# Single swaps in a minibinder against a Burkholderiales universal stress protein

Target, a universal stress protein from Burkholderiales (possibly one domain of it): MKILMGVDGSEYTKRMLDFVAAHEDWLGSGNSWTVLHCVPAIPHRAAAFLGTDQVRAFYEADAEAVFKPIREFFKTHPAKPTFVYRIGPAGTHIAKIAERSKHDLIILGTHGHGAVGGLVMGSVTTRVVSLVRTPVLLVR

Starting minibinder, 86 residues: RRKYLRAEVRYKDTVKRGRLKKNGKPLELPVKVSKNERVRFLITLSDENGEPIADLINPRTATSPGKAKVRIYIDEKGNLKVELLE

Predicted structure:
Amino acid sequence: MKILMGVDGSEYTKRMLDFVAAHEDWLGSGNSWTVLHCVPAIPHRAAAFLGTDQVRAFYEADAEAVFKPIREFFKTHPAKPTFVYRIGPAGTHIAKIAERSKHDLIILGTHGHGAVGGLVMGSVTTRVVSLVRTPVLLVR
Amino acid sequence: RRKYLRAEVRYKDTVKRGRLKKNGKPLELPVKVSKNERVRFLITLSDENGEPIADLINPRTATSPGKAKVRIYIDEKGNLKVELLE
Repeated sequence: MKILMGVDGSEYTKRMLDFVAAHEDWLGSGNSWTVLHCVPAIPHRAAAFLGTDQVRAFYEADAEAVFKPIREFFKTHPAKPTFVYRIGPAGTHIAKIAERSKHDLIILGTHGHGAVGGLVMGSVTTRVVSLVRTPVLLVR
Repeated sequence: RRKYLRAEVRYKDTVKRGRLKKNGKPLELPVKVSKNERVRFLITLSDENGEPIADLINPRTATSPGKAKVRIYIDEKGNLKVELLE
């Protein structure tokens, strides 16, 4: 399978990695992994003050800060994922990459469930589900 | 030792539960679909102790009206699969 994992560097990213480590038995071997991070766009006025080189350096540093602990996790994992970042809305970018590259599964984190146990979808997940035909796995 | 997952499939007001393991028997849910219906399944996955660990949403579009079947299984390679069989 081609798996797309959407990450943001929060505690939910750590839960996703722990989930992968605990559940490789049913995610399968020989899967290809893409780790995607979507960096929030710098406000237009701030970008104008910084200039092109500094804006690029900022985005690259933000992405690498998110990717570094994930690279460490995958050093002890059979898979060697491709790391990709995009600038802007996560839901749109996740959906575009999943559909254009024909991923088989999207893995995202979630904020958990309500007291009744019903699924609570965040804005990113809601956007992704509305745009894709790809199955979406929400890690608790 | 090979673990199994508990699965709970929801579609509209219908719920079915089962167990999934590598190369195991599929969990199947019969459904009635309309043409071009966006068929959305919610599948809650739990560990052997019943603790929920993940949810799977499968946004499919049915191409024909009538009886269909959702099939959920873990294949011989260990891949979790969700199929809408029309």

The site centers on the target's C-terminal strand. Binder Ile53, Asp55 and Ile57, in strand 5, form backbone hydrogen bonds with target Arg140, Leu138 and Val136, respectively. In a second patch, binder Leu5, Leu45 and Leu80 gather around target Trp26.

All structures and outcomes are computed rather than measured, with a model judging each predicted interface. Each trial makes one swap in the working design, the best so far.

## Trial 1: Ile72Leu

Ile72Leu, in binder strand 6, is predicted to be harmless. Neither of these similar hydrophobic side chains keeps a contact with the target, and the working design stays as it is.

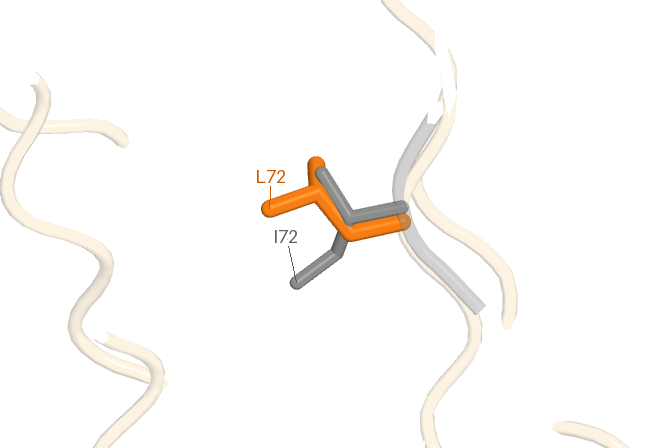
Ile72Leu, with the old side chain gray and the new one orange; target residues, blue in close-ups, are too distant to appear here. Each close-up shows one of several predicted models, with close polar atoms joined by dashes; the description keeps to bonds found in a majority of the models.

## Trial 2: Leu80Phe

Leu80Phe, in binder strand 7, is computed to be unfavorable. Both side chains rest against target Trp26, but binder Gly78 loses its backbone hydrogen bond with target Gly28. The larger ring may displace the neighboring backbone, and leucine is retained.

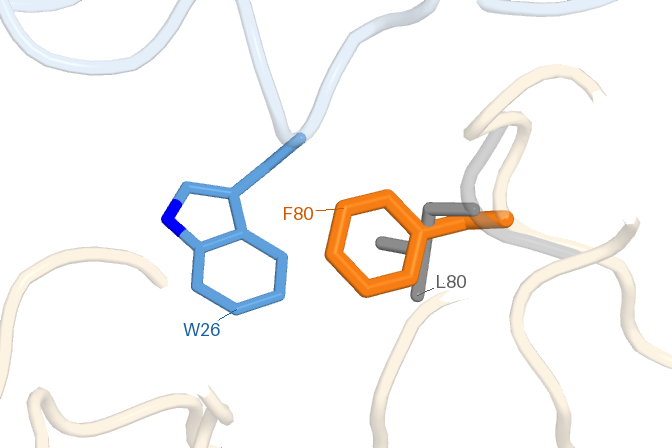
Leu80Phe beside target Trp26.

## Trial 3: Arg1Ser

Arg1Ser leaves predicted binding about the same. The binder's N-terminal residue has no lasting target contact in either form, and the swap is not kept.

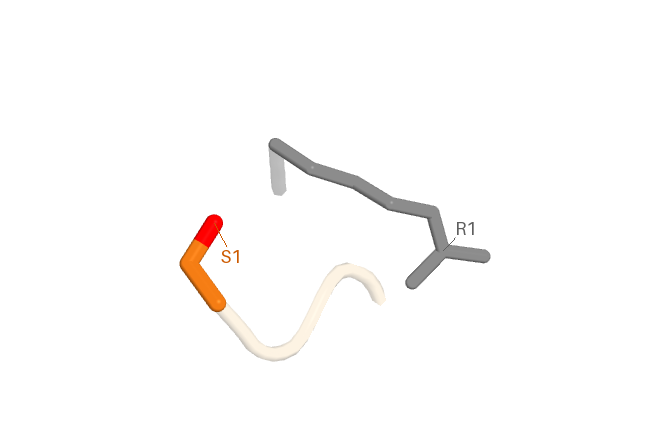
Arg1Ser, with the old binder laid onto the new pose and no target residue in range.

## Trial 4: Arg40Gln

Arg40Gln, in binder strand 4, is about level by the score. Arginine and glutamine each only graze target Val129, so the charge seems to contribute little. Arginine stays.

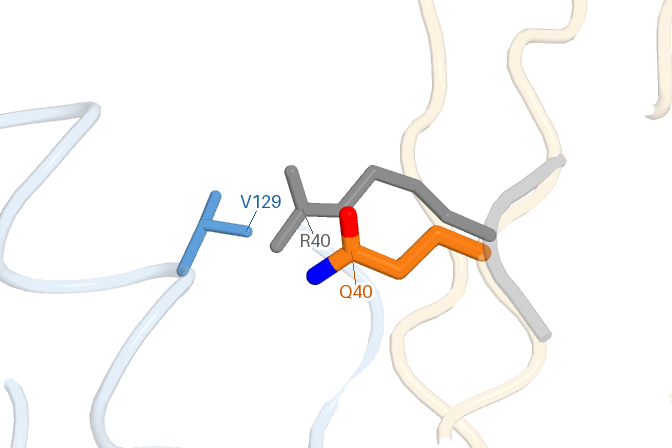
Arg40Gln near target Val129.

## Trial 5: Leu56Phe

With Leu56Phe in strand 5, the design is expected to be a weaker binder. Leucine lies against target Pro135 and Leu137. Phenylalanine keeps both and reaches target Leu105 and Val136, while binder Ile57 gains target Leu138. These added contacts do not explain the decline, though the ring may fit less comfortably. The swap is dropped.

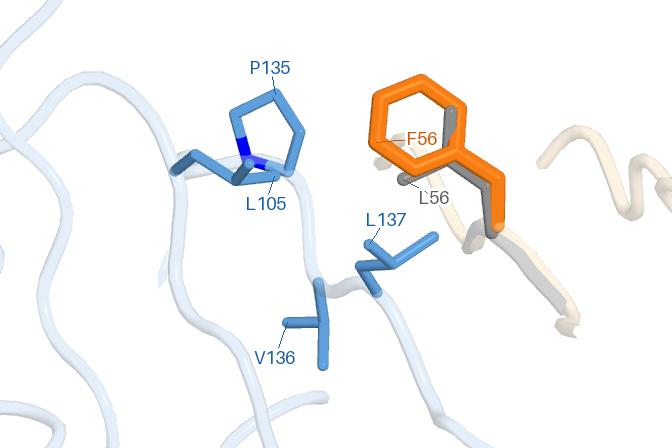
Leu56Phe among target Leu105, Pro135, Val136 and Leu137.

## Trial 6: Pro52Asn

Pro52Asn, in the binder loop before strand 5, is inferior by the score. Asparagine preserves proline's packing against target Arg140 and adds a hydrogen bond to it. Binder Leu56 and Ile57 also pick up target Val136 and Leu138, respectively. The contacts give no reason for the loss; perhaps proline's rigidity helps position the strand. Proline remains.

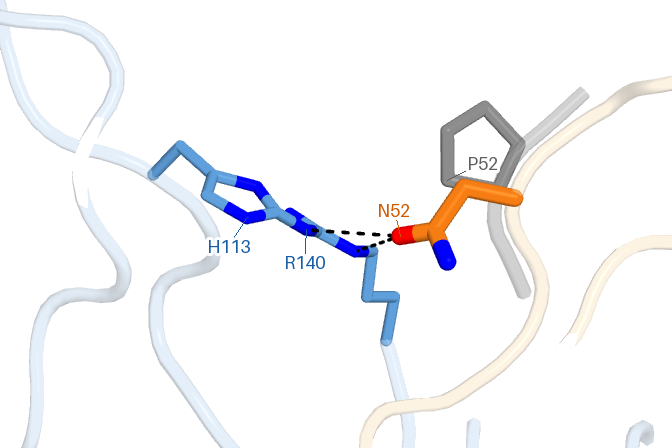
Pro52Asn with target His113 and Arg140.

## Trial 7: Pro59Thr

Pro59Thr, in binder strand 5, is predicted to be helpful. Proline sits against target Val132 and Arg133, whereas threonine only brushes these and target Val129. However, neighboring binder Asn58 gains a hydrogen bond to the backbone of target Arg133. Removing proline's ring plausibly frees this part of the strand to settle against the target. The variant becomes the working design.

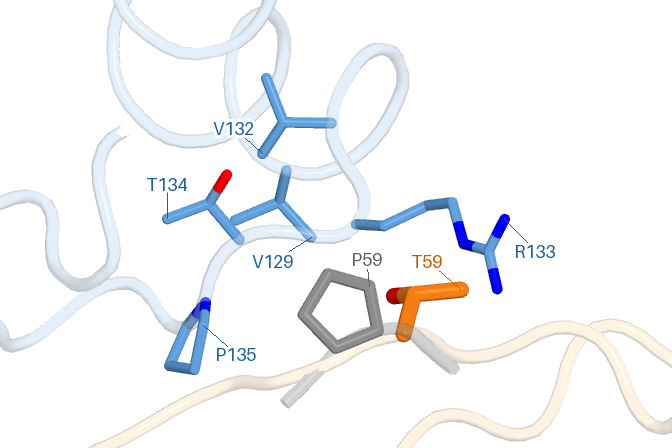
Pro59Thr with target Val129 and Val132 through Pro135.

## Trial 8: Glu48Ala

Glu48Ala is computed to be neutral. This binder loop position makes no stable target contact with or without its carboxylate, and the swap is set aside.

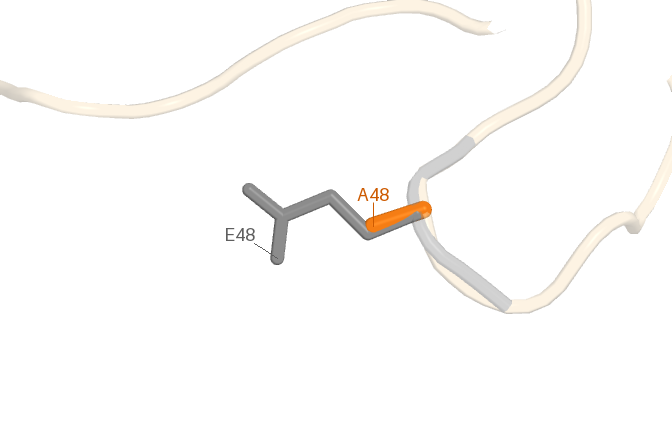
Glu48Ala, with no target residue near enough to draw.

## Trial 9: Leu56Glu

Leu56Glu is predicted to be very harmful. The variant cannot be placed reliably on the target, so its contacts are unknown. Leucine covers nonpolar target Pro135 and Leu137, where a carboxylate would probably shed water without finding a partner. Leucine is retained.

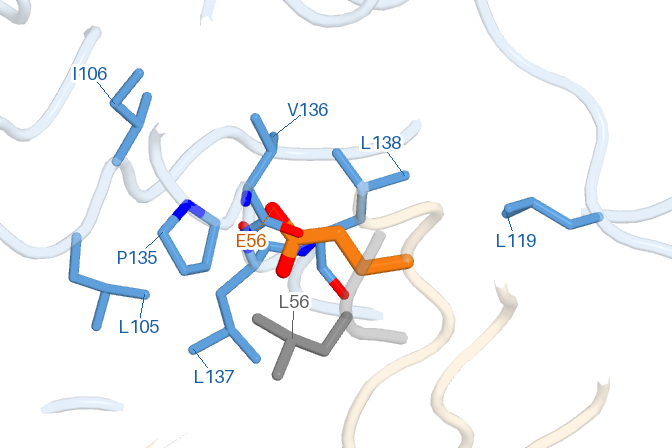
Leu56Glu laid onto the earlier design's pose, with target residues including Leu105, Pro135 and Leu137.

## Trial 10: Leu45Lys

Leu45Lys, in binder strand 4, is far inferior by the score. In the current working design, this leucine only skims target Leu137. Lysine packs against target His23 and hydrogen-bonds to it, and binder Leu42 gains target Leu119. Meanwhile, binder Leu5, Ile53 and Ala54 lose their packing against target Trp26, His23 and Leu137, respectively. The long, charged side chain appears to disturb the surrounding fit, and it is not adopted.

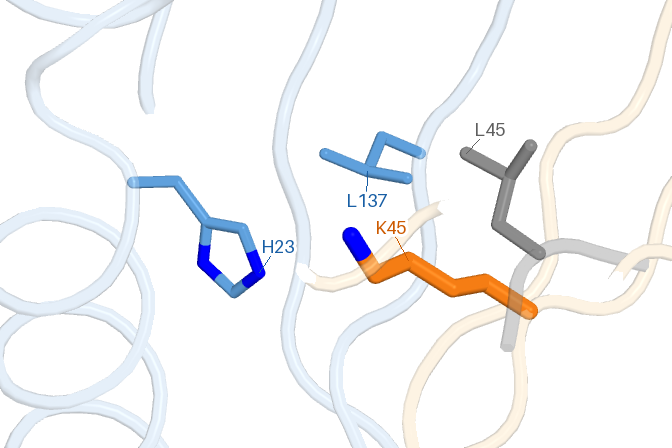
Leu45Lys with target His23 and Leu137.

## Trial 11: Leu45Trp

The Leu45Trp variant is expected to be a much weaker binder. Tryptophan presses against target Leu137, and binder Leu42 again gains target Leu119. Binder Ile53 and Ala54 again lose target His23 and Leu137, and binder Arg38 loses a hydrogen bond to the backbone of target Ser130. The losses shared with lysine suggest that leucine, which stays, has a shape that lets its neighbors seat well.

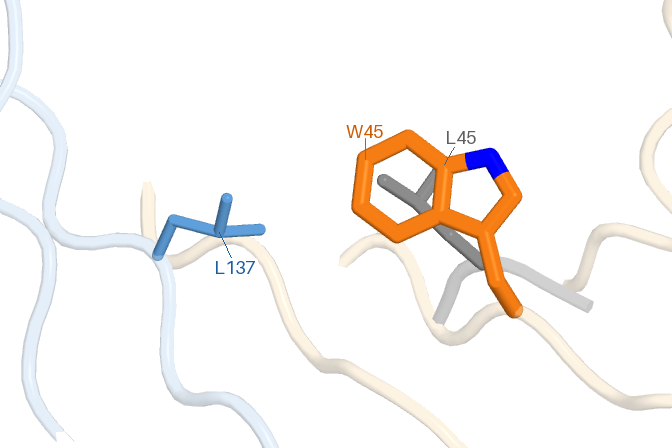
Leu45Trp beside target Leu137.

## Trial 12: Leu20Val

Leu20Val, in binder strand 2, is predicted to be harmless. Neither residue engages the target consistently, and the working design is unchanged.

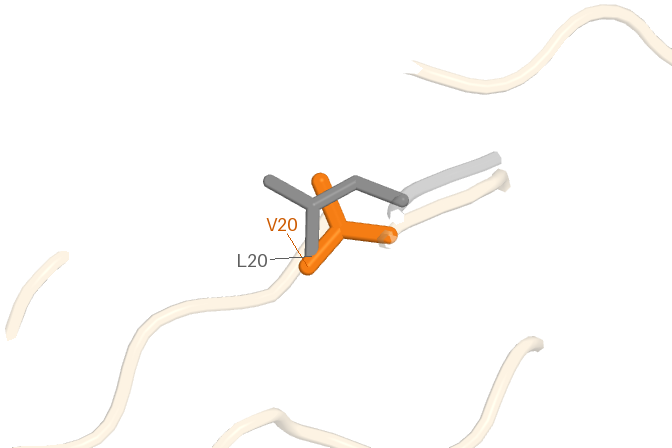
Leu20Val, with no target residue close enough to show.

## Trial 13: Arg1Gln

By the score, Arg1Gln makes little difference. Like serine earlier, glutamine at the binder's N-terminus finds no steady partner on the target. Arginine remains.

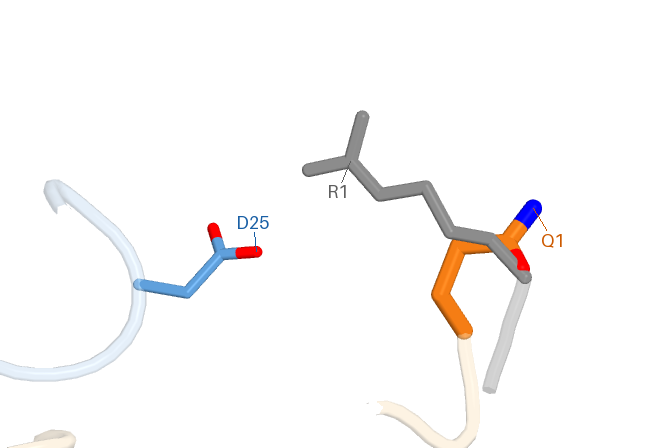
Arg1Gln with target Asp25.

## Trial 14: Ile53Pro

Ile53Pro, in binder strand 5, is computed to be strongly unfavorable, and no dependable model of the complex emerges. Isoleucine nestles against target Phe19 and His23 while its backbone pairs with target Arg140. Proline lacks an amide hydrogen and fits poorly in paired strands, so it likely compromises both roles. The swap is discarded.

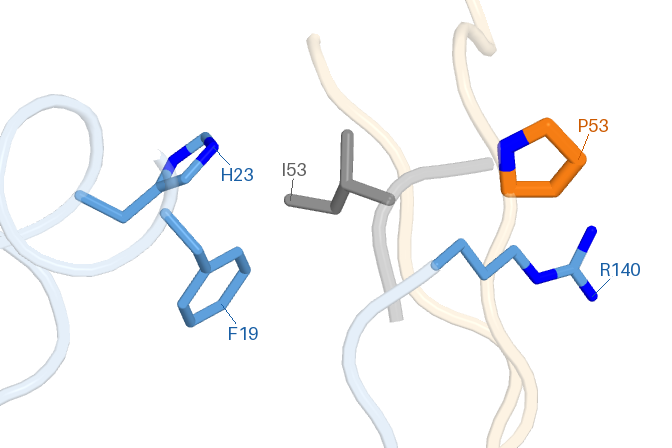
Ile53Pro laid onto the earlier design's pose, with target Phe19, His23 and Arg140.

## Trial 15: Arg60Gln

With Arg60Gln in strand 5, the design is expected to bind about as well as before. Arginine lightly touches target Arg133 and Pro135, and glutamine brushes only Arg133. Such marginal contacts seem to matter little, and the swap is not carried forward.

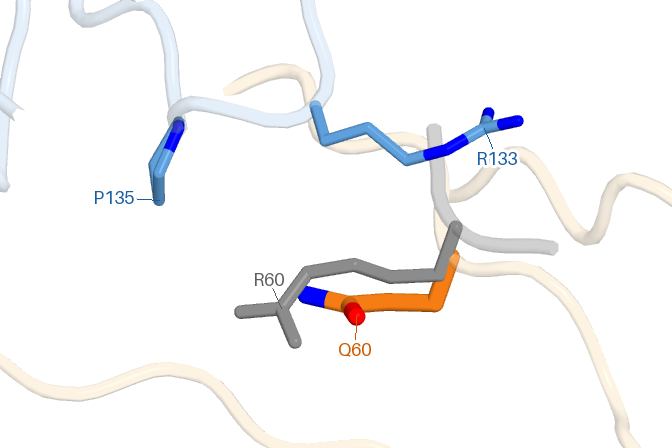
Arg60Gln near target Arg133 and Pro135.

## Trial 16: Asn58Phe

Asn58Phe, in binder strand 5, is superior by the score. Phenylalanine gives up the hydrogen bond to the backbone of target Arg133 but still lies against target Pro135. Binder Val82 now meets that proline too, while binder Ile57 loses target Met121. Aromatic rings stack well on proline, and better nonpolar burial may outweigh the lost contacts. This variant becomes the working design.

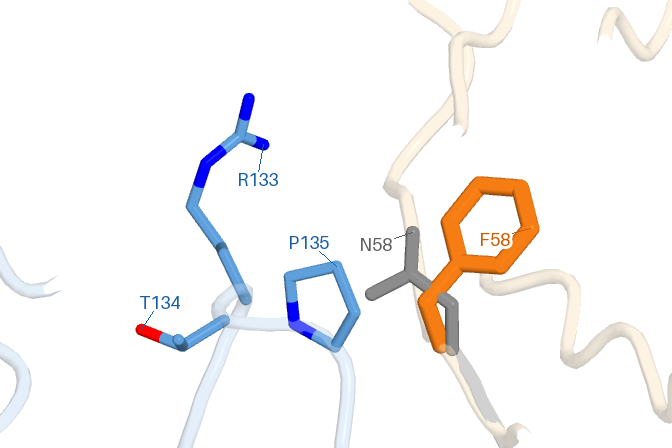
Asn58Phe with target Arg133, Thr134 and Pro135.

## Trial 17: Arg40Gln

Arg40Gln, repeated on the new working design, is computed to be neutral. Arginine now rests against target Val129, which glutamine only just reaches. That packing appears to be worth little, and the working design keeps arginine.

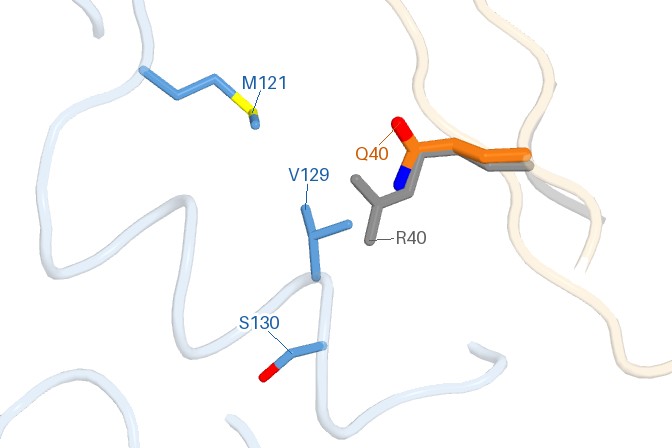
Arg40Gln with target Met121, Val129 and Ser130.

## Trial 18: Asp55Asn

Asp55Asn, in binder strand 5, is predicted to be severely harmful, leaving no trustworthy bound arrangement. Aspartate forms a salt bridge with target Arg140, hydrogen-bonds to target His113, packs against target Leu119 and pairs its backbone with target Leu138. Asparagine is nearly the same size but neutral, so the lost charge is the likely cause. Aspartate stays.

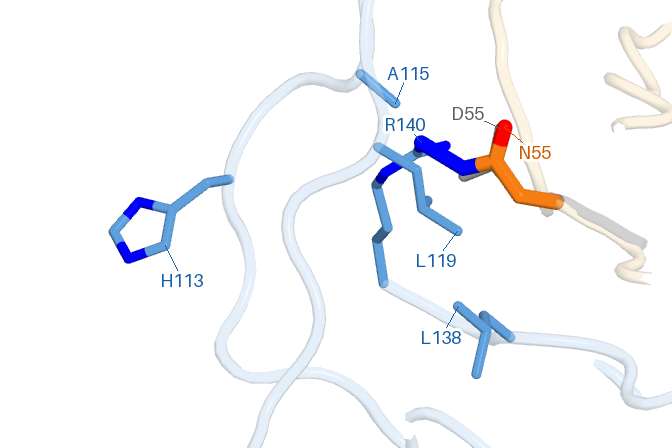
Asp55Asn with target His113, Ala115, Leu119, Leu138 and Arg140.

## The final design: Pro59Thr and Asn58Phe

The best design carries Pro59Thr and Asn58Phe. It is expected to be a much stronger binder than the starting design, and its interface is predicted with confidence.

Final sequence: RRKYLRAEVRYKDTVKRGRLKKNGKPLELPVKVSKNERVRFLITLSDENGEPIADLIFTRTATSPGKAKVRIYIDEKGNLKVELLE

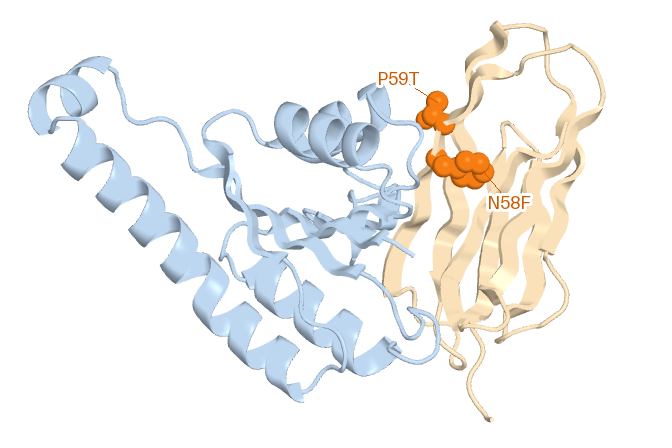
The whole final complex, with the target pale blue, the binder pale orange and the side chains changed by Pro59Thr and Asn58Phe as orange spheres.

## What this target wants from a binder

The predictions favor a binder strand paired with target Val136 through Arg140, mostly nonpolar but with a well-placed negative charge. Binder Asp55 supplies that charge to target Arg140 and His113. Around it, binder Ile53, Ala54, Leu56 and Ile57 provide aliphatic cover for target Phe19, Leu119, Val129, Pro135 and Leu137. Farther along the binder, threonine is preferred to proline at 59 and, with that threonine present, phenylalanine is preferred to asparagine at 58, against target Pro135.

At the second patch, the final model surrounds target Trp26 with binder Leu5, Ile74 and Leu80. Backbone hydrogen bonds join binder Lys77, Gly78 and Leu80 to the target loop from Trp26 to Ser29.

On the binder, the predictions argue against neutralizing Asp55, placing a charge at 56, introducing proline at 53 or trading Pro52 for asparagine. Leucine outperforms the larger aromatics tried at 45, 56 and 80, as well as lysine at 45, even where the replacement adds contacts. Swaps at binder positions 1, 20, 40, 48, 60 and 72, which touch the target peripherally or not at all, leave predicted binding about the same.